A binder for the phosphocarrier protein HPr of Bacillales must cover a mostly helical surface where greasy side chains lie beside hydroxyls and positive charges. It has to shield the former from water without stranding the latter.

The target sequence is: MEKSFKITTAEGLHARPATILVSSVSPFTASVELLYNNKSVNLKSIMGVMAQAVPAGAVVTISANGTDAEELISKVTEVIISQGLGEEC

The starting nanobody is: EVQLQASGGGLVQPGGSLRLSCAASGIISSLDYVSWYRQAPGKQREVVATIFSDGGTIYQDSVEGRFTISRDMAKNTVYLQMNSLKPEDTAVYFCNAFRISPGIDEYWGQGTQVTVSS

The two are predicted to dock like this:
């Protein structure tokens, strides 16, 4: 299950936005990846997310696979919008 | 170069409290943020709480209001105060830290077991 977002934070997915995202998906059992610039990283890894260096205005795709993947995508979408990290595309 | 030592785990009844400590061998202020992770048997490691160099904090939903992450600069230590513990909090707890500049460096501590059972 996948959903795409435009990152709107001025610093992109810097340490604090990255930590917010990872924390939101960490409790789920589904595997989850963040896709940017033809690279995927484990969205449960703060190190991995920061290493992608996602800039402001970038479009990323979150892809989840597992029994709770739908709930995971719903939660991360809620967090992205409510925390002002981005917009659905 | 930076080494982290986690301690303070133990056996506690539901509703109890524990305080975990993560002591750093280097100056804790040189780390951009420190996180507590936990891993229950057969589960993936999950982030529980994070404290940033500016004192800001982020918590996983399941622990917000029950756990408090804090930092003591004089003792070069990060704490996780765990209140209202539940059996679902049973896990090995690890501390993790990052230094972002000049490059991204990640550090892990040894785990400390927390067991919550009646």
């Amino acid at each position: 299950m996948e959903k795409s977002f435009k990152i709107t934070t001025a610093e992109g997915l810097h340490a604090r936005p990255a930590t917010i995202l990872v924390s939101s998906v960490s409790p789920f059992t589904a595997s989850v990846e963040l896709l940017y610039n033809n690279k995927s990283v484990n969205l449960k890894s703060i190190m991995g997310v920061m290493a992608q260096a996602v800039p402001a205005g970038a479009v990323v795709t979150i892809s989840a696979n597992g029994t709770d993947a739908e709930e995971l995508i719903s939660k991360v979408t809620e967090v992205i919008i409510s925390q002002g990290l981005g917009e659905e595309c | 170069e930076v080494q982290l030592q986690a301690s303070g785990g133990g056996l506690v009844q539901p509703g109890g409290s524990l305080r975990l400590s993560c002591a750093a061998s280097g100056i804790i202020s040189s780390l951009d943020y420190v996180s507590w992770y936990r891993q229950a048997p057969g589960k993936q490691r999950e982030v529980v709480a994070t404290i940033f160099s500016d004192g800001g904090t982020i918590y996983q939903d399941s622990v917000e209001g029950r756990f408090t992450i804090s930092r003591d600069m004089a003792k070069n230590t990060v704490y996780l105060q765990m209140n209202s513990l539940k059996p679902e909090d049973t896990a090995v707890y690890f501390c993790n830290a990052f230094r972002i500049s000049p490059g991204i460096d990640e550090y892990w501590g040894q785990g400390t077991q927390v067991t919550v059972s009646s």

Numbering runs sequentially along each chain, without an antibody scheme. All structures and changes in binding here are computed, not measured.

The nanobody's CDR1 and CDR3 face HPr's Ala15, Ile46, Met47 and Met50, while CDR2 meets Arg16, Thr19 and Ile20. Each candidate is compared with the parent, the best design so far. Replaced residues belong to the binder, and their contact partners to HPr.

The first candidate combines Phe52→Tyr and Asp54→Asn in CDR2 with Ile104→Met in CDR3. In the parent, Phe52 rests against Arg16 and Thr19, Asp54 forms a salt bridge with Arg16, and Ile104 touches Met47 and Met50. With these replacements, predicted binding appears diminished, and no reliable pose emerges. Neutral asparagine cannot keep the salt bridge, one possible cause among three changes.

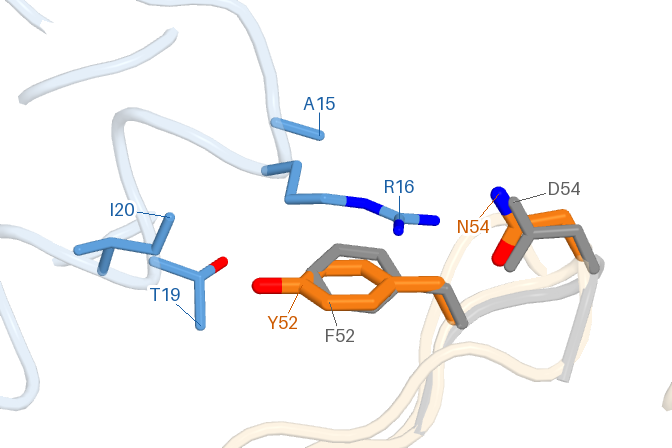
Phe52→Tyr and Asp54→Asn overlaid on the parent's pose near Arg16 and Thr19, with old side chains gray, new ones orange and target residues blue. In every panel, a dashed line is a polar contact in that particular model; the text goes by what most predictions agree on, which may be fewer bonds.

Phe52→Ile alone swaps the ring against Arg16 and Thr19 for a branched chain. The binder is predicted to hold HPr less firmly, and its placement becomes uncertain. Hydrophobicity alone seems insufficient here, perhaps because a flat ring lies better against arginine.

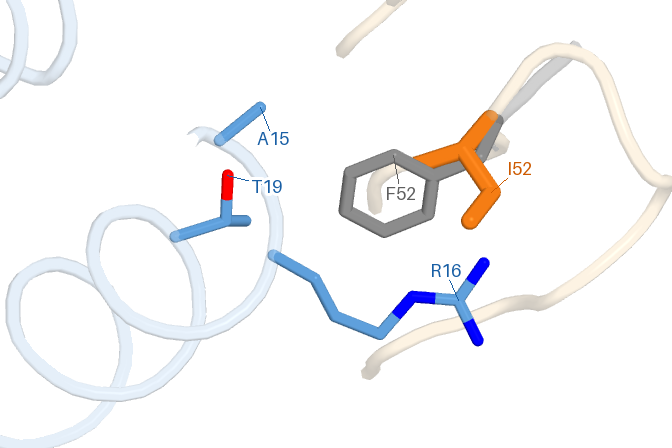
Phe52→Ile on the parent's pose, beside HPr's Ala15, Arg16 and Thr19.

Ile58→Pro alters the CDR2 residue covering Thr19 and Ile20. This candidate is expected to associate less readily, and has no dependable pose. Proline has less reach and lacks a backbone NH, so it may disturb both packing and the local fold.

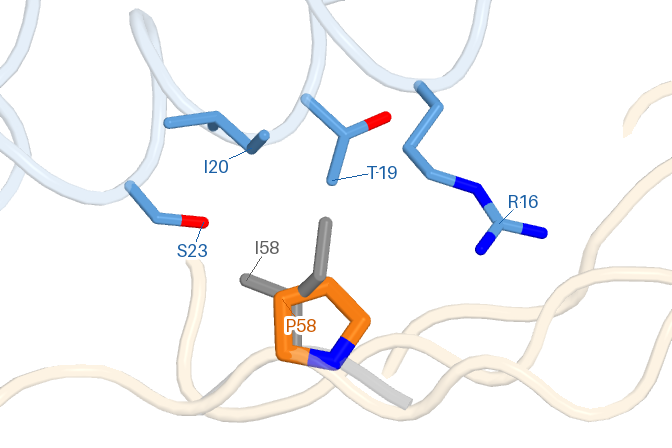
Ile58→Pro on the parent's pose, near HPr's Thr19 and Ile20.

Phe52→Gln offers Arg16 and Thr19 an amide in place of the ring. It leaves the modelled hold looser, with no settled arrangement. Whatever hydrogen bonds glutamine could make apparently do not repay the lost aromatic surface.

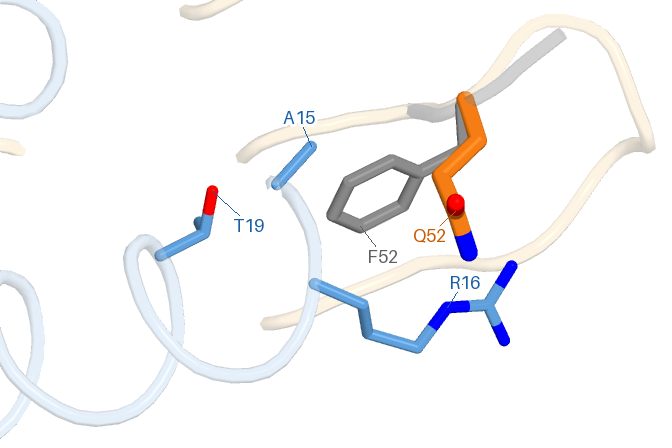
Phe52→Gln on the parent's pose, facing HPr's Arg16 and Thr19.

Phe52→Val, Ile58→Val and Ile104→Glu together change the contacts with Arg16, Thr19, Ile20, Met47 and Met50. The prediction is a probable loss in affinity, without a trustworthy pose. Removing the ring could suffice, though a charge beside two methionines may also cost something.

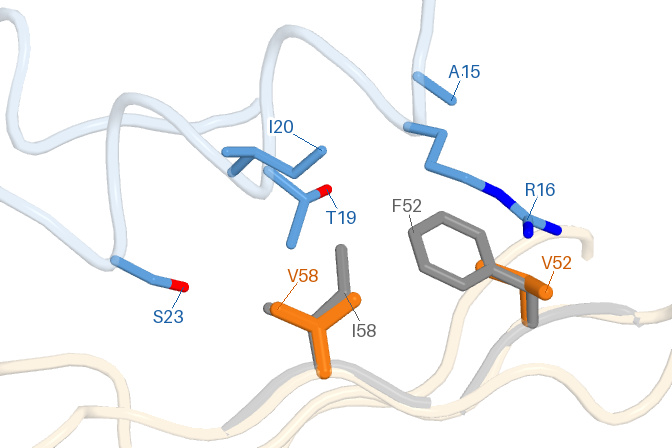
Ile58→Val and Phe52→Val on the parent's pose, near HPr's Arg16, Thr19 and Ile20.

Ser35→Pro changes a CDR1 residue that grazes Ile46, and Ile100→Leu a CDR3 residue resting on Met50. In their presence, predicted binding appears greatly enhanced, and this candidate becomes the parent. Pro35 packs against Ile46 and Leu100 keeps Met50. The binder's Tyr33 leaves Ile46 and gains hydrogen bonds to Thr19 and the Ala15 backbone. A closer nonpolar fit is plausible, but neither replacement can claim the credit.

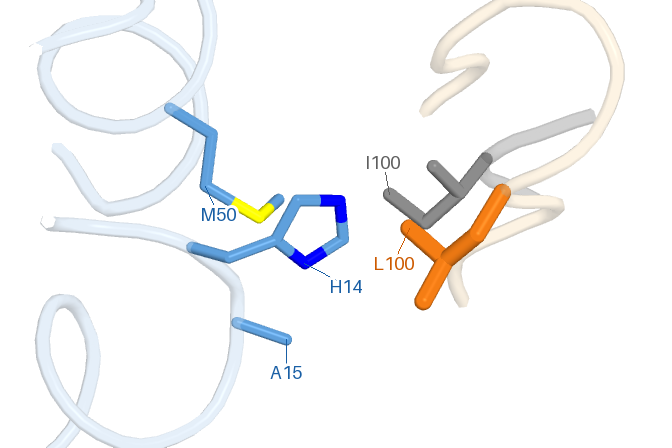
Ile100→Leu beside HPr's His14, Ala15 and Met50.

Tyr33→Lys replaces that hydrogen-bonding ring, which also touches Ala15 and Met50, while Phe52→Tyr and Asp54→Gln alter the partners of Arg16 and Thr19. The binder is predicted to hold far less firmly, and cannot be placed reliably. Adding a positive charge and removing a negative one near Arg16 is a likely burden.

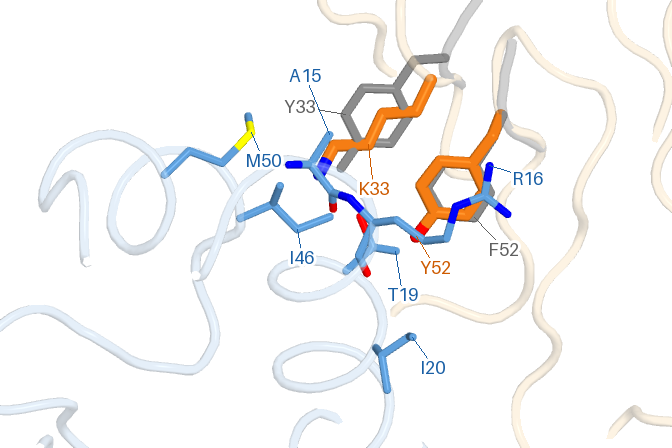
Tyr33→Lys and Phe52→Tyr on the parent's pose, near HPr's Ala15, Arg16 and Met50.

Tyr33→Phe removes only the hydroxyl from the residue bonded to Ala15 and Thr19. This candidate is expected to associate much more readily and is the new parent. Phe33 contacts Ala15, Ile46 and Met50, and the binder's Phe52 now reaches Ala15. The hydrogen bonds probably did not repay the cost of stripping water from a hydroxyl in this greasy patch.

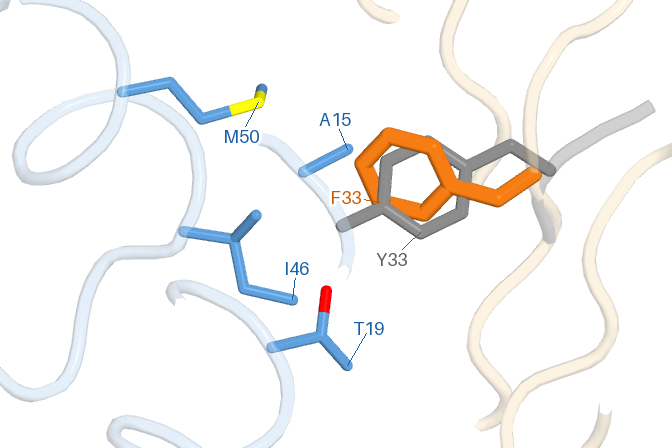
Tyr33→Phe among HPr's Ala15, Thr19, Ile46 and Met50.

Phe98→Ile and Ile104→Met reshape CDR3, where Phe98 spans Ile46, Met47 and Met50 and Ile104 touches both methionines. They leave the modelled hold looser. Met104 additionally reaches Ala51, but Ile98 keeps only Met47, and the binder's Val47 loses Ser23. Reduced coverage may outweigh the added reach.

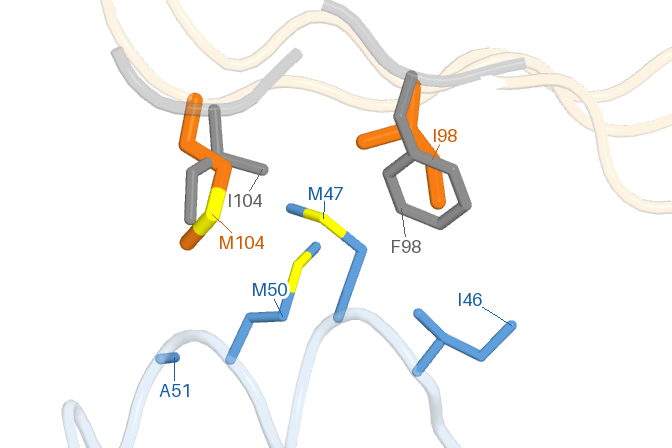
Ile104→Met and Phe98→Ile against HPr's Ile46, Met47, Met50 and Ala51.

Ile58→Val trims one carbon from the side chain over Thr19 and Ile20. The prediction is probably no real difference, so the parent stays. Valine keeps both contacts, suggesting that the extra carbon is dispensable.

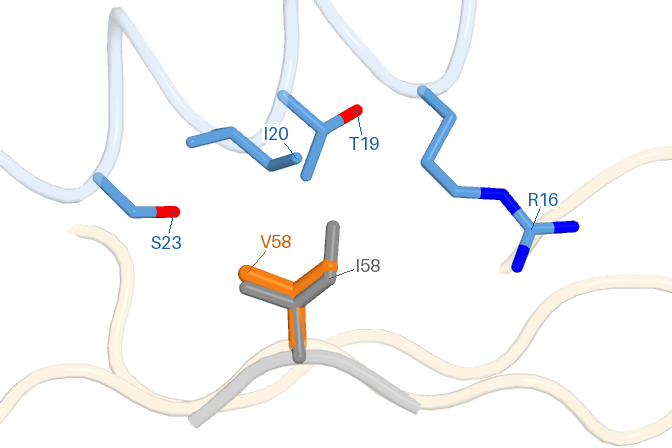
Ile58→Val beside HPr's Thr19 and Ile20.

Ile58→Tyr, Leu100→Tyr and Glu106→Met change residues touching Thr19 and Ile20, Met50, and Met47, respectively. In their presence, predicted binding appears sharply diminished. Tyr58 trades Thr19 for Ser23, Tyr100 adds Ala15, and Met106 keeps Met47. Meanwhile the binder's Phe52 loses Ala15 and its Phe98 loses Met50, so the bulky newcomers may be displacing useful packing.

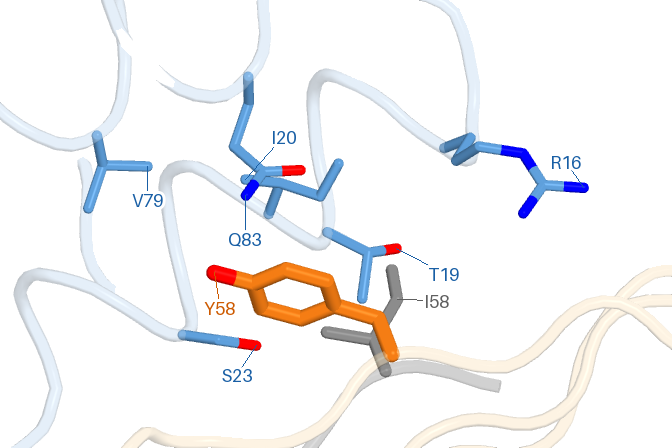
Ile58→Tyr near HPr's Thr19, Ile20 and Ser23.

Phe98→Ile by itself removes the ring spanning Ile46, Met47 and Met50. The binder is predicted to hold less firmly. Ile98 touches only Met47, and the binder's Ile104 slips off Met50. In this parent, the smaller residue seems to leave the patch underfilled.

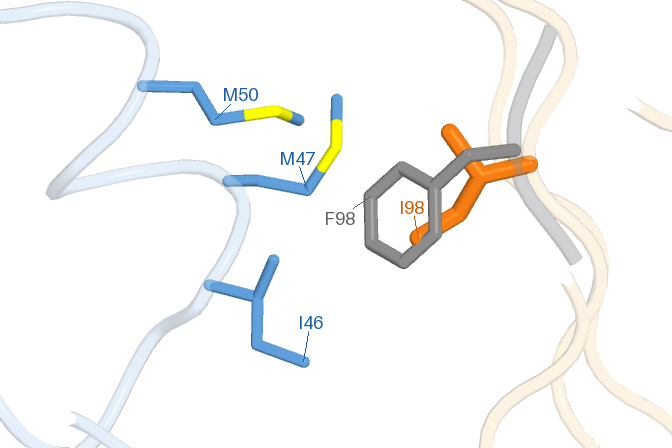
Phe98→Ile facing HPr's Ile46, Met47 and Met50.

Phe52→Leu changes the contact with Ala15, Arg16 and Thr19, while Leu100→Met and Ile104→Leu alter residues on the target's methionines. This candidate is expected to associate less readily. Met100 keeps Met50 and Leu104 adds Ala51, but Leu52 misses Thr19. That fits a preference for phenylalanine at 52, without isolating it.

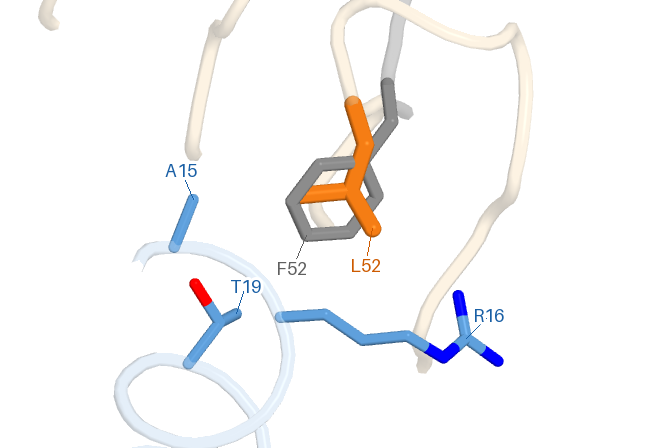
Phe52→Leu beside HPr's Ala15, Arg16 and Thr19.

Phe33→Ser, Pro35→Val and Leu100→Met replace residues that together cover Ala15, Ile46 and Met50. They leave the modelled hold looser. Ser33 makes no lasting contact, Val35 only brushes Ile46, and the binder's Phe52 loses Ala15. Met100 extends to His14 and Ala15, and the binder's Val47 gains packing with Ser26, apparently too little to offset the missing ring.

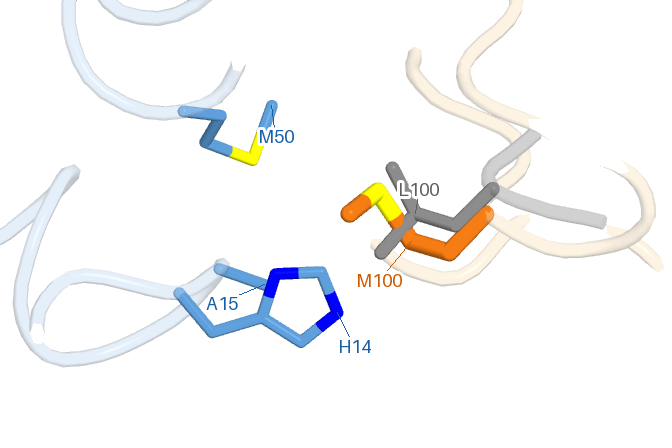
Leu100→Met near HPr's His14, Ala15 and Met50.

Pro35→Ser, Phe98→Ile and Ile104→Met revisit the residues over Ile46, Met47 and Met50. The prediction is a probable gain in affinity, and this candidate becomes the parent. Ser35 only grazes Ile46, Ile98 contacts both Ile46 and Met47, and Met104 spans Met47, Met50 and Ala51. The binder's Val47 adds Val22. The same CDR3 pair lost ground alongside Pro35, so restoring serine makes the difference here, perhaps by letting Ile98 settle against Ile46.

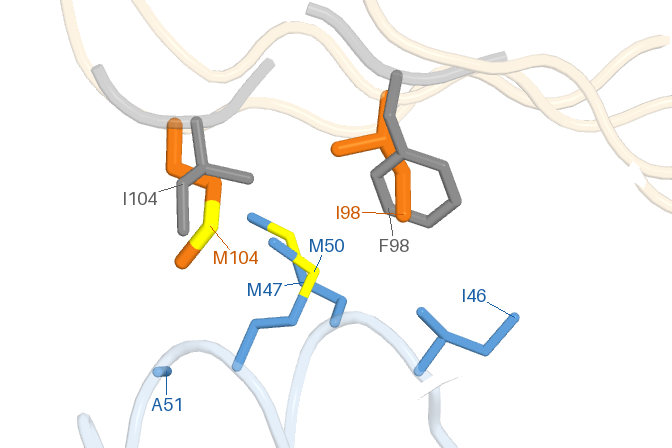
Phe98→Ile and Ile104→Met against HPr's Ile46, Met47, Met50 and Ala51.

Ser35→Thr and Tyr59→Arg change residues that skim Ile46 and Ser23, while Phe52→Val removes the ring on Ala15, Arg16 and Thr19. In their presence, predicted binding appears greatly diminished, with no reliable pose. Earlier results make position 52 a suspect, though the other replacements may contribute.

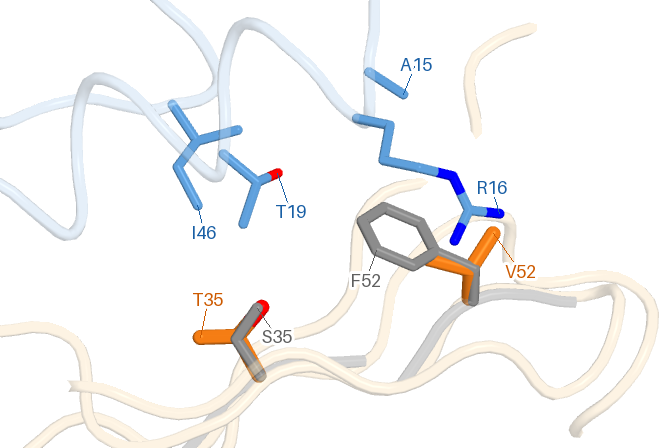
Phe52→Val and Ser35→Thr on the parent's pose, near HPr's Arg16, Thr19 and Ile46.

Phe52→Leu and Ile58→Thr alter the residues covering Ala15, Arg16, Thr19 and Ile20, and Asp105→Pro changes a CDR3 residue at the edge of Met47. The binder is predicted to hold far less firmly, and its position is unresolved. Thinner nonpolar cover from CDR2 or a constrained CDR3 could each be responsible.

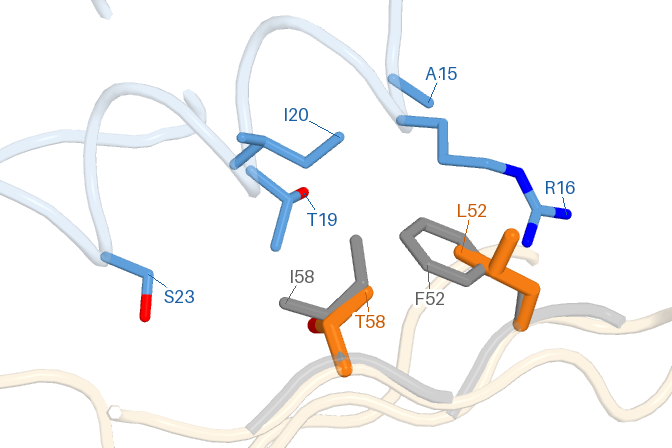
Ile58→Thr and Phe52→Leu on the parent's pose, near HPr's Arg16, Thr19 and Ile20.

The best design overall carries Tyr33→Phe, Phe98→Ile, Ile100→Leu and Ile104→Met, with serine restored at 35. It is predicted to bind far better than the starting nanobody, through a confidently modelled interface.

Its sequence is: EVQLQASGGGLVQPGGSLRLSCAASGIISSLDFVSWYRQAPGKQREVVATIFSDGGTIYQDSVEGRFTISRDMAKNTVYLQMNSLKPEDTAVYFCNAIRLSPGMDEYWGQGTQVTVSS

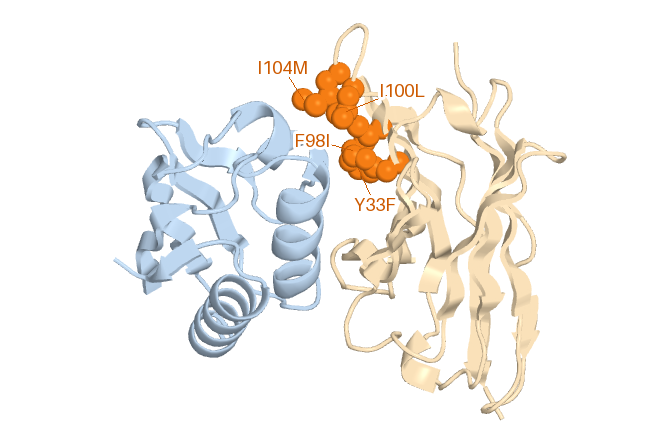
The final complex, with HPr pale blue, the binder pale orange and side chains that differ from the start as orange spheres.

For this target, the predictions favor nonpolar cover over HPr's Ala15, Ile46, Met47 and Met50. Binder position 33 prefers phenylalanine to tyrosine. Leu100 and Met104 accompany gains, though neither is tested alone, and Ile98 succeeds only together with Ser35 and Met104, so these positions should be chosen as a set.

Over HPr's Arg16, Thr19 and Ile20, the predictions favor the binder's Phe52 and a branched aliphatic residue, isoleucine or valine, at 58. The best design also retains salt bridges from binder Asp54 to target Arg16 and from binder Asp61 to target Lys75, plus framework hydrogen bonds to the target's Ser26 and Lys44, whose individual worth is untested.

Avoid replacing Phe52 or putting proline at 58. On weaker evidence from combined replacements, also avoid neutralizing Asp54, placing charged or small polar residues over the greasy patch, and crowding positions 58 and 100 with tyrosines.